Designing a nanobody against Aeromonas PagL

A tryptophan flanked by a glutamine and a glutamate marks this site on the lipid A 3-O-deacylase PagL from Aeromonas sp. RU39B. Every structure and binding effect described here comes from computation, not from measurement.

Target sequence: MHKVRTTHHIKRLPWIGGFMHNKGVVTAFMLLMAGSQVQAQESAMTLRLGQEFKHSGFDSQTVDIRWQQSVWQWGDSPCGLALGLRAGAMEVESDRAIRVGGGGSAYCQWENWRVWIPLDAIWLSKYRFSHNHDHLDYGGHIQFTSGLGVGYRFADRWLVGYQYEHMSNSNLYDANPGGEFHTLLVSYFF

Starting nanobody: QVQLVESGGGLVQAGGSLRLSCGASGTTYSISAMGWYRQASGKQRELVASINSLGNTKYADSVKGRFTISRDNAKNTVYLQMNSLKPEDTAVYYCKARRYKFFKPEDYWGQGTQVTVSS

Here is the predicted structure of the unmutated complex.
Amino acid sequence: MHKVRTTHHIKRLPWIGGFMHNKGVVTAFMLLMAGSQVQAQESAMTLRLGQEFKHSGFDSQTVDIRWQQSVWQWGDSPCGLALGLRAGAMEVESDRAIRVGGGGSAYCQWENWRVWIPLDAIWLSKYRFSHNHDHLDYGGHIQFTSGLGVGYRFADRWLVGYQYEHMSNSNLYDANPGGEFHTLLVSYFF
Amino acid sequence: QVQLVESGGGLVQAGGSLRLSCGASGTTYSISAMGWYRQASGKQRELVASINSLGNTKYADSVKGRFTISRDNAKNTVYLQMNSLKPEDTAVYYCKARRYKFFKPEDYWGQGTQVTVSS
Repeated sequence: MHKVRTTHHIKRLPWIGGFMHNKGVVTAFMLLMAGSQVQAQESAMTLRLGQEFKHSGFDSQTVDIRWQQSVWQWGDSPCGLALGLRAGAMEVESDRAIRVGGGGSAYCQWENWRVWIPLDAIWLSKYRFSHNHDHLDYGGHIQFTSGLGVGYRFADRWLVGYQYEHMSNSNLYDANPGGEFHTLLVSYFF
Repeated sequence: QVQLVESGGGLVQAGGSLRLSCGASGTTYSISAMGWYRQASGKQRELVASINSLGNTKYADSVKGRFTISRDNAKNTVYLQMNSLKPEDTAVYYCKARRYKFFKPEDYWGQGTQVTVSS
């Protein structure tokens, strides 16, 4: 199945597309950016390197950078929410795609340890890949990622960790093979 | 593991001001909140003000508008600016830090600093 069918399936969410071009969406984004002044106390920049492991017929690797900012803390607890933006690349055999997007992350931190559950929406610049008569079709440009991360904080501002990442289009399109990634990461907190 | 050192207490006349400081040392990067409590002679320890790692604050009703808590995360220090002091504010002021070992809260207390407000 080809990109024309993918374009037609995006029509299932016309209110989201219209809302994203709407003045209300721009206003909401600007309010989130204004809130980041309150969060200058805890921000992070993360570099991640990933290896896909679901599709044995395809060798897929990722790299991305994610910025995030804490926006909420549950009282005095060690847990909170962060919002983030990410940009990166995915290479499937000899083909490359750009991945950009963002979302949120729920996290808890105690002692040197941090755990988190991220949830992002991303845009793929390319979603169809071929290798040796096989095809890997992620269905369309819009994908959602979720995962589970654990990291160890060392020195005042650094963390090294691991994040499992699941990528799926949540059946927005007819094809949805999904992706599963092992990722290693380093974060700098500021 | 966390040590708290308070400073800034003393004797002041009613209407005056004091600034308390509390520095945290040790394993401080996982402190989830800090605050000030006070205990007047013969009374139970009560919350004065608290601040979490994002800067959200809480105040006792008796000090709202007069006291301001702030936090310098780079120095792991919390401050209590006390203005328009009243004799009723006379107490030993304790700094508290809260951190978690796994999901169990651990509270650390300073030794306390005396604040005396005379008429």

Numbering runs sequentially along each chain, without an antibody scheme. All mutations are in the binder and are made on the running best, initially the starting nanobody.

Mutant 1. Problem: What follows from changing serine 53 to proline and phenylalanine 102 to tryptophan? Solution: Computed binding goes down sharply, and no reliable complex emerges. Ser53 in CDR2 hydrogen-bonds to the target's Gln73 through both backbone and side chain, while Phe102 in CDR3 rests on the target's Trp110. Proline lacks a hydroxyl and a backbone NH, and tryptophan needs more room, so either could be responsible.

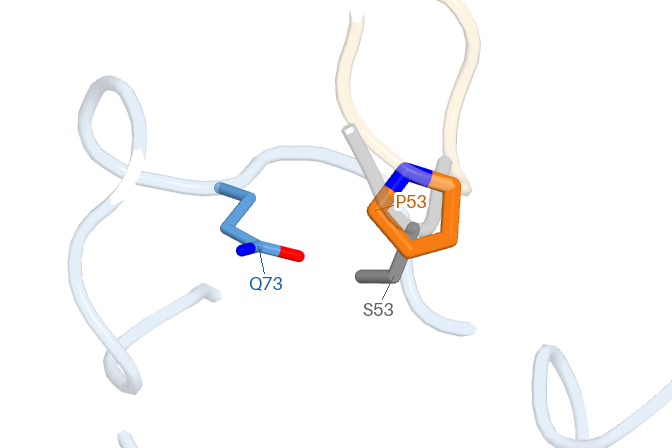
Serine 53 to proline beside Gln73, with the old side chain gray, the new one orange and target residues blue. Throughout, dashed lines are the polar contacts of just the one model drawn; some don't hold up in repeat predictions, and the text doesn't count them.

Mutant 2. Problem: How do serine 32 to glycine and asparagine 52 to leucine fare? Solution: They are predicted to be strongly deleterious, leaving the binder's position uncertain. Ser32 in CDR1 bonds to the backbone of the target's Asp76, and Asn52 in CDR2 to that of Gly75. Neither replacement has a side chain capable of hydrogen bonding.

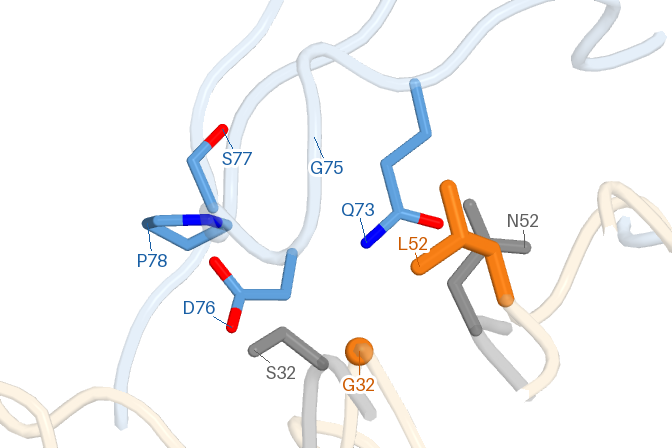
Asparagine 52 to leucine and serine 32 to glycine, with target Gln73, Gly75 and Asp76.

Mutant 3. Problem: What about asparagine 52 to tyrosine with arginine 98 to serine? Solution: The mutant is far inferior by the score and has no dependable binding mode. A tyrosine ring may not fit where Asn52 meets the target's Gln73 and Gly75. Arg98 in CDR3 only grazes the target's Asp76, but serine removes a complementary charge.

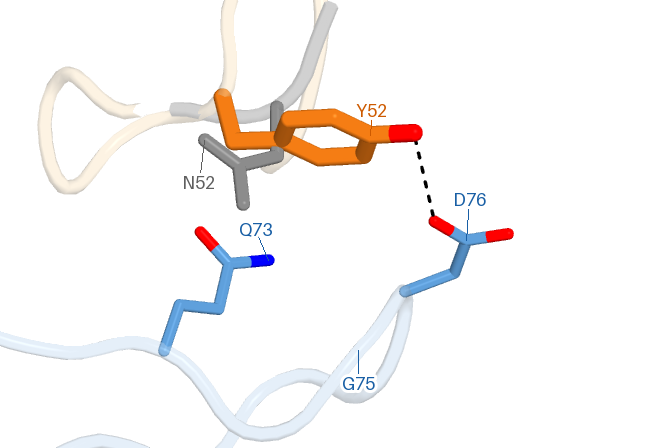
Asparagine 52 to tyrosine near target Gln73, Gly75 and Asp76.

Mutant 4. Problem: Where do leucine 54 to glutamine and glycine 55 to aspartate lead? Solution: The modelled interaction gets weaker. Gln54 in CDR2 keeps leucine's contact with the target strand from Ser70 to Gln73, reaches Gln41 and adds a hydrogen bond to Ser70. Asp55 brushes the target's Ala40 and Gln41. These gains do not explain the decline, though shielding polar groups from water may carry a cost.

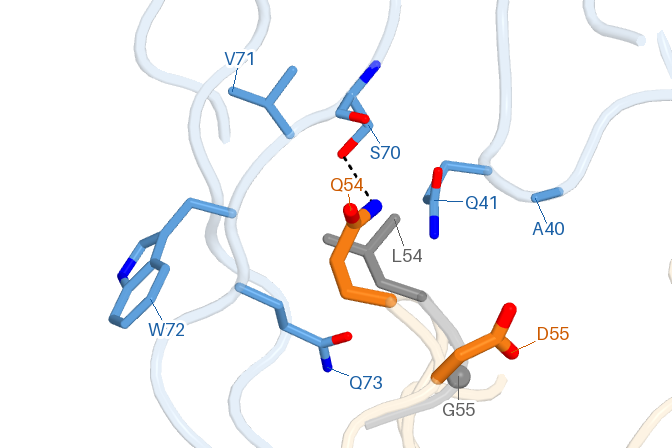
Leucine 54 to glutamine and glycine 55 to aspartate, with target Ala40, Gln41 and Ser70 to Gln73.

Mutant 5. Problem: Suppose we change tyrosine 29 to aspartate and phenylalanine 102 to tyrosine? Solution: This is predicted to diminish binding greatly, with no credible placement. Tyr29 in CDR1 lies against the target's Glu111 and Asn112, hydrogen-bonding to the latter. Aspartate would put like charges together, while Tyr102 would bring a hydroxyl to the Trp110 contact.

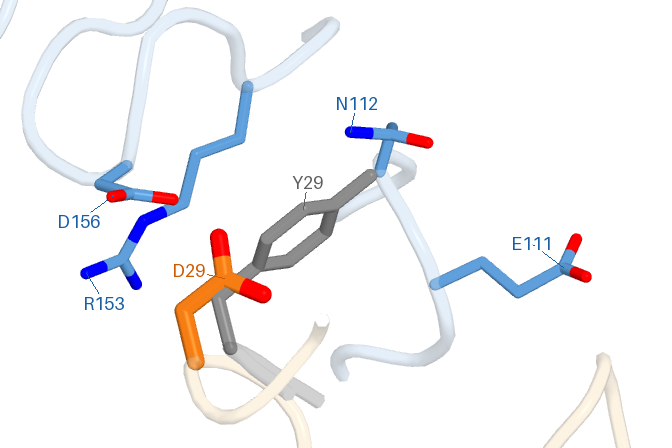
Tyrosine 29 to aspartate among target Glu111, Asn112, Arg153 and Asp156.

Mutant 6. Problem: What is the effect of serine 30 to tyrosine and tyrosine 100 to lysine? Solution: Computed binding drops steeply, and the complex is unresolved. Ser30 in CDR1 sits against the target's Glu111, where a ring may be too large. Tyr100 in CDR3 covers the target's Ser77 and Pro78, and a flexible, charged lysine is probably a poor substitute for its flat face.

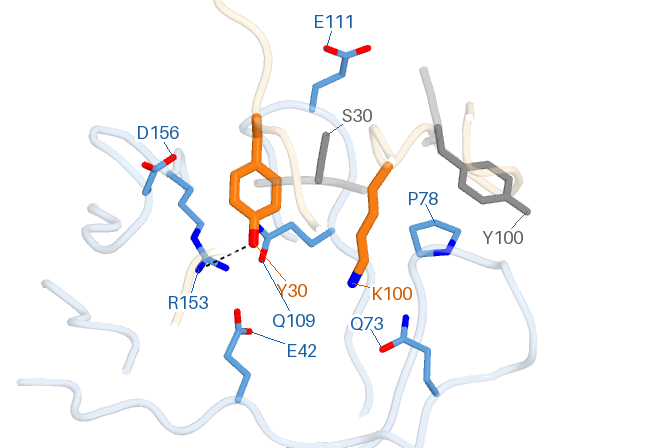
Tyrosine 100 to lysine and serine 30 to tyrosine, with target Pro78, Gln109 and Glu111.

Mutant 7. Problem: How does asparagine 52 to tyrosine do alongside phenylalanine 102 to leucine? Solution: The pair is predicted to be highly deleterious, again without a trustworthy complex. Tyr52 gives up the amide that bonds to the target's Gly75, and Leu102 removes the ring facing Trp110. Sharing Tyr52 with mutant 3 makes it a suspect without isolating it.

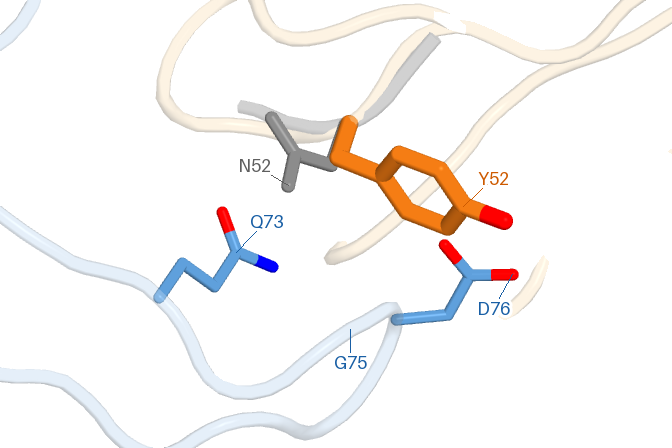
Asparagine 52 to tyrosine, overlaid on the earlier design's pose, with target Gln73, Gly75 and Asp76.

Mutant 8. Problem: What happens with serine 32 to asparagine and leucine 54 to glutamine? Solution: The modelled interaction gets much weaker, and no convincing arrangement is found. Gln54 could still sit on the target strand in mutant 4, so Asn32 may add to the trouble, perhaps being too long to reproduce serine's bond to the target's Asp76.

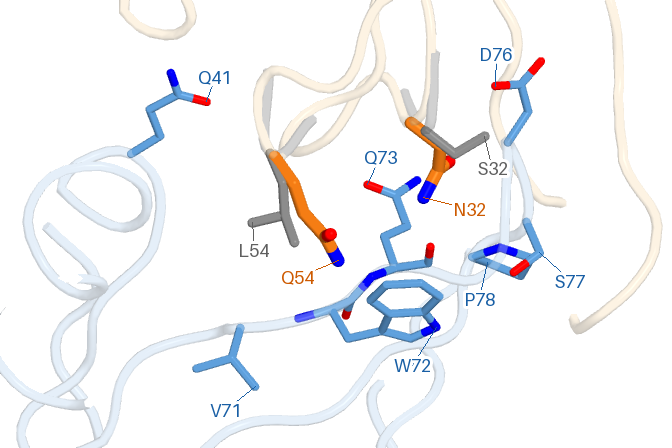
Leucine 54 to glutamine and serine 32 to asparagine, overlaid on the earlier pose, with target Trp72, Gln73 and Asp76.

Mutant 9. Problem: And leucine 54 to glutamine with lysine 101 to histidine? Solution: By the score, this mutant is far inferior, with no reliable docking. Glutamine again puts a polar group against the target strand. Lys101 in CDR3 hardly reaches the target's Glu111, so its contacts explain little, although its positive charge may matter.

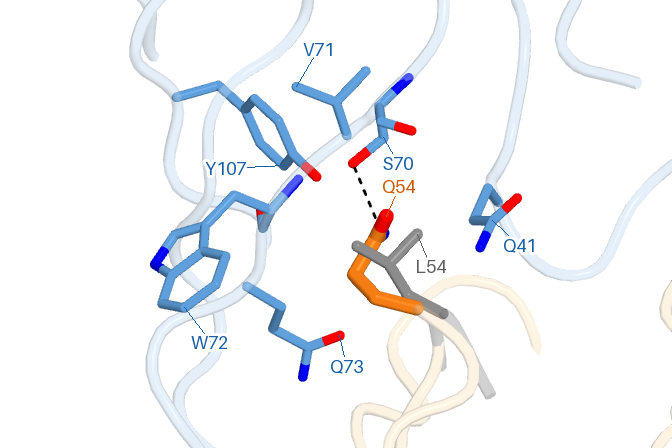
Leucine 54 to glutamine beside target Gln41 and Ser70 to Gln73.

Mutant 10. Problem: What comes of tyrosine 29 to tryptophan and leucine 54 to phenylalanine? Solution: Computed binding falls a long way, and the binder cannot be placed with confidence. Both side chains grow where their predecessors already touch the target, Tyr29 at Glu111 and Asn112, and Leu54 along Ser70 to Gln73. Crowding is plausible at either spot.

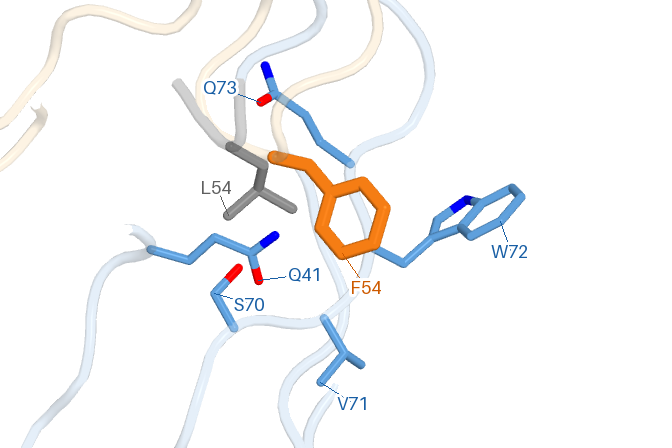
Leucine 54 to phenylalanine beside target Gln41 and Ser70 to Gln73.

Mutant 11. Problem: How do asparagine 52 to aspartate and phenylalanine 103 to tyrosine compare? Solution: They are predicted to diminish binding severely, and the model settles on no firm complex. Aspartate keeps asparagine's shape, but its side chain cannot donate a hydrogen bond to the target's Gly75 and brings negative charge near Asp76. Tyr103 adds polarity where Phe103 in CDR3 leans on the target's Trp110.

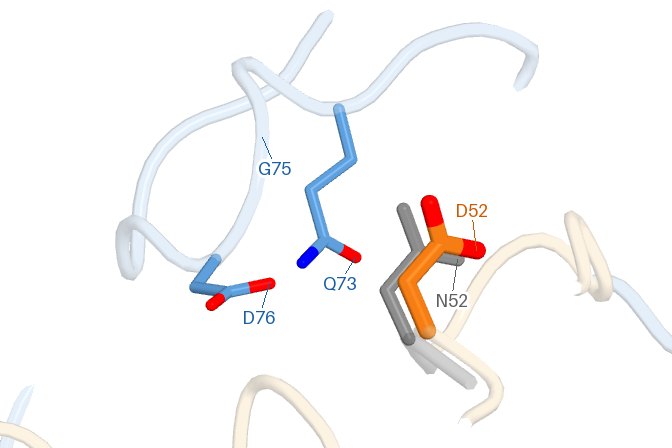
Asparagine 52 to aspartate near target Gln73, Gly75 and Asp76.

Mutant 12. Problem: What results from leucine 54 to alanine and tyrosine 100 to phenylalanine? Solution: Computed binding goes up, and both mutations enter the running best. Ala54 still touches the target from Ser70 to Gln73. Phe100 keeps the target's Ser77 and Pro78, reaches Trp110 and forms a main-chain hydrogen bond with Glu111. Ser53 loses its side-chain bond to Gln73 but pairs backbones with the target's Glu42, while the binder's Asn56 meets Trp72. Trimming may let the loops settle closer, though neither mutation can be credited alone.

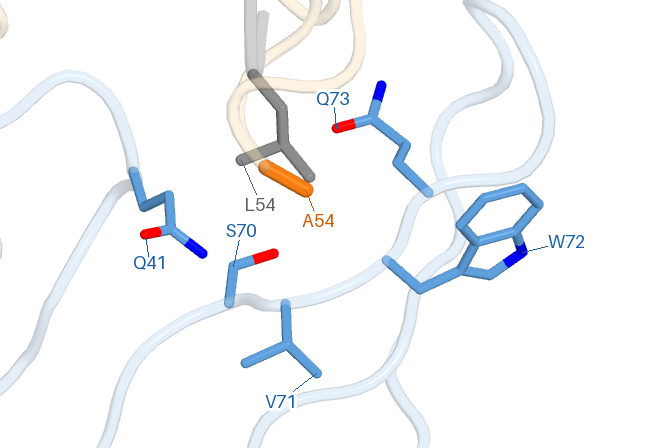
Leucine 54 to alanine beside target Gln41 and Ser70 to Gln73.

Mutant 13. Problem: What do glycine 55 to glutamine and phenylalanine 100 to threonine do? Solution: They are predicted to be very deleterious, with no dependable pose. Threonine cannot match the ring's reach across the target's Ser77, Pro78 and Trp110. Gly55 just skims the target's Ala40 and Gln41, and a side chain there might strain CDR2.

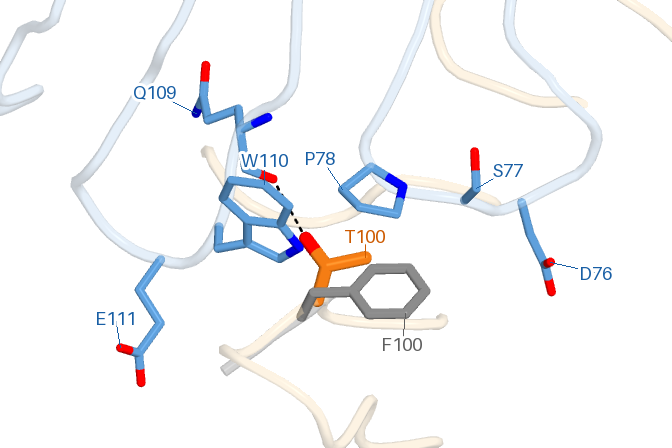
Phenylalanine 100 to threonine with target Ser77, Pro78, Trp110 and Glu111.

Mutant 14. Problem: How does the design respond to serine 32 to lysine and serine 53 to alanine? Solution: The modelled interaction weakens. Ala53 retains the backbone bonds to the target's Glu42 and Gln73. Lys32 loses serine's bond to the target's Asp76 and comes close to the like-charged Arg114, while the binder's Asn52 lets go of Gly75. Lysine therefore looks the likelier cause.

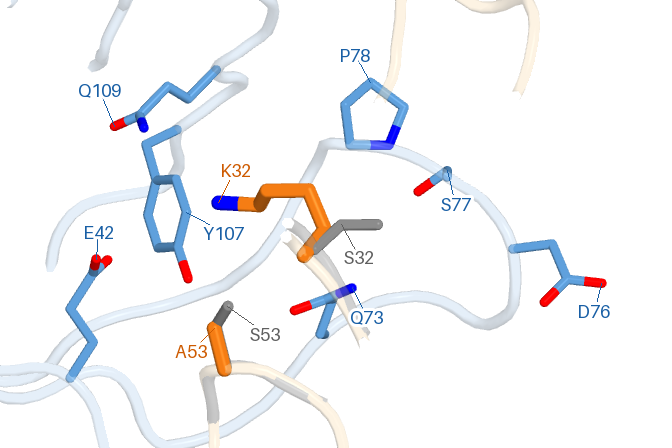
Serine 53 to alanine and serine 32 to lysine, with target Glu42, Gln73 and Asp76.

Mutant 15. Problem: What about serine 53 to glycine with phenylalanine 100 to valine? Solution: The mutant is inferior by the score. Both positions keep their backbone hydrogen bonds, but Val100 touches the target's Pro78 without reaching Ser77 or Trp110. The binder's Tyr29 also loses a backbone bond to the target's Arg153. Reduced packing and a looser CDR2 could both contribute.

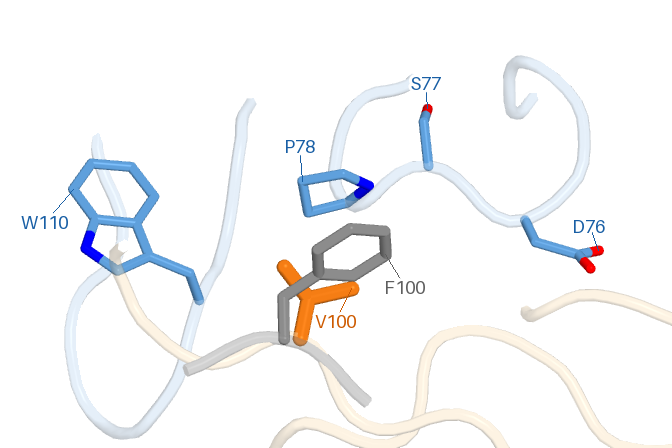
Phenylalanine 100 to valine with target Asp76, Ser77, Pro78 and Trp110.

Mutant 16. Problem: What follows from threonine 28 to phenylalanine and serine 53 to asparagine? Solution: The pair is predicted to boost binding and is carried into the running best. Asn53 keeps serine's backbone bonds and adds packing and a side-chain hydrogen bond to the target's Glu42, a natural partner for an amide donor. Position 28 in CDR1, previously without steady contact, bonds to the target's Asp156 through its backbone rather than its ring. The binder's Tyr29 leaves Asn112 and gains contacts with the target's Glu42, Asp156 and Arg157. The two mutations' shares cannot be separated.

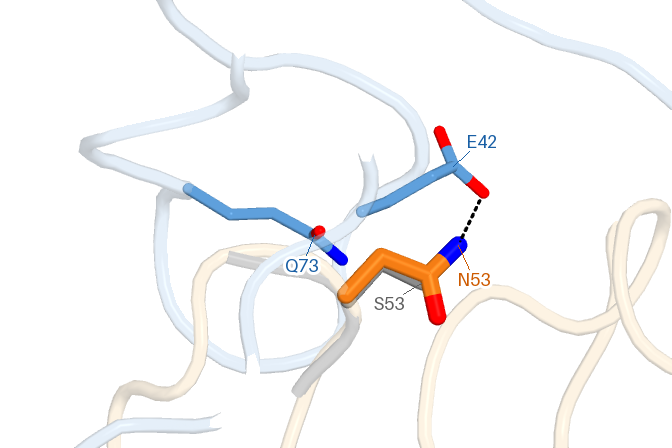
Serine 53 to asparagine with target Glu42 and Gln73.

Mutant 17. Problem: How do tyrosine 29 to asparagine and phenylalanine 102 to serine fare? Solution: Computed binding goes down. Asn29 finds hydrogen bonds around the target's Gln109, Arg153 and Asp156, but gives up tyrosine's packing on Glu42, Arg157, Phe189 and Phe190. Ser102 loses hold of the target's Trp110, and Asn53 loses its side-chain bond to Glu42. Small polar residues apparently do not make up for the missing rings.

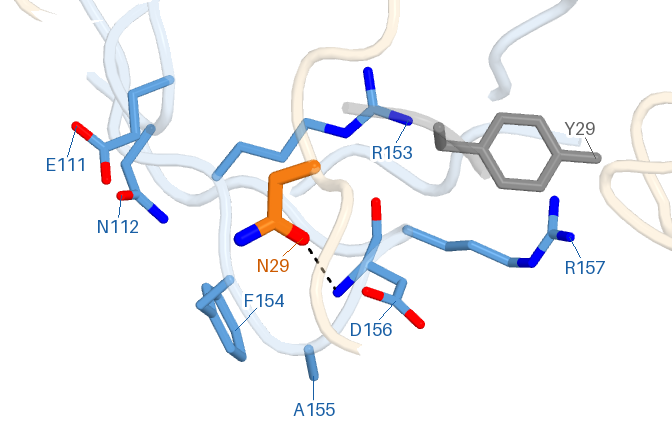
Tyrosine 29 to asparagine, with the old binder overlaid on the new pose, near target Arg153, Asp156 and Arg157.

Mutant 18. Problem: What is the effect of alanine 54 to tyrosine and phenylalanine 100 to leucine? Solution: The modelled interaction becomes far weaker, and no reliable complex remains. Tyrosine may overfill the place where alanine meets the target's Ser70 to Gln73, while leucine offers no flat face to Ser77 and Pro78.

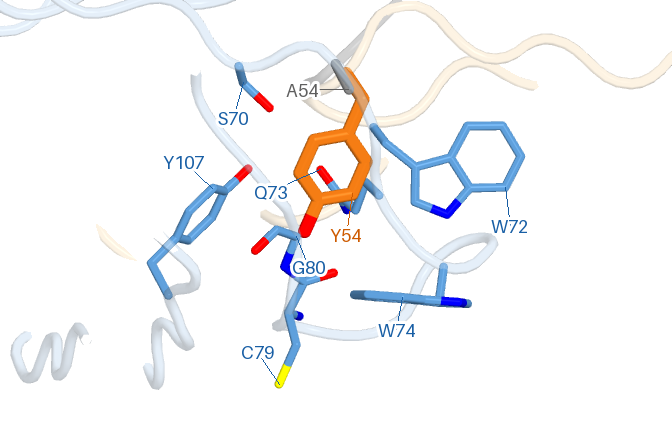
Alanine 54 to tyrosine, overlaid on the earlier pose, with target Ser70, Trp72 and Gln73.

The overall best is mutant 16, which combines Phe28, Asn53, Ala54 and Phe100. It is far superior to the start by the score, and its interface is predicted with confidence.

Final nanobody: QVQLVESGGGLVQAGGSLRLSCGASGTFYSISAMGWYRQASGKQRELVASINNAGNTKYADSVKGRFTISRDNAKNTVYLQMNSLKPEDTAVYYCKARRFKFFKPEDYWGQGTQVTVSS

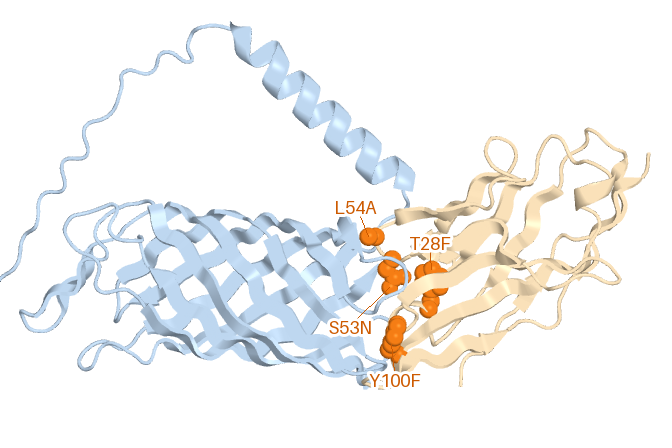
The final complex, with the target pale blue, the binder pale orange and side chains that differ from the start as orange spheres.

What does this target want from a binder? Since every mutant carries a pair of mutations, preferences at single positions are inferences. Around the target's Glu42 and Gln73 to Asp76, the predictions favor compact, neutral hydrogen-bonding side chains: Ser32, Asn52 and Asn53. Against the strand from Ser70 to Gln73, they favor a small Ala54 followed by Gly55.

They also favor aromatic rings: Tyr29 against the target's Arg157, Phe189 and Phe190, Phe100 over Ser77 and Pro78, and Phe102 on Trp110. In the final model, the binder's Arg98 and Arg99 form salt bridges with the target's Asp76 and Glu111, and its framework Asn73 and Asn76 hydrogen-bond to the target's Arg157.

The predictions argue against glutamine or a ring at binder position 54, lysine at 32, a non-aromatic residue at 100, and every replacement tried for Tyr29, Asn52 and Phe102.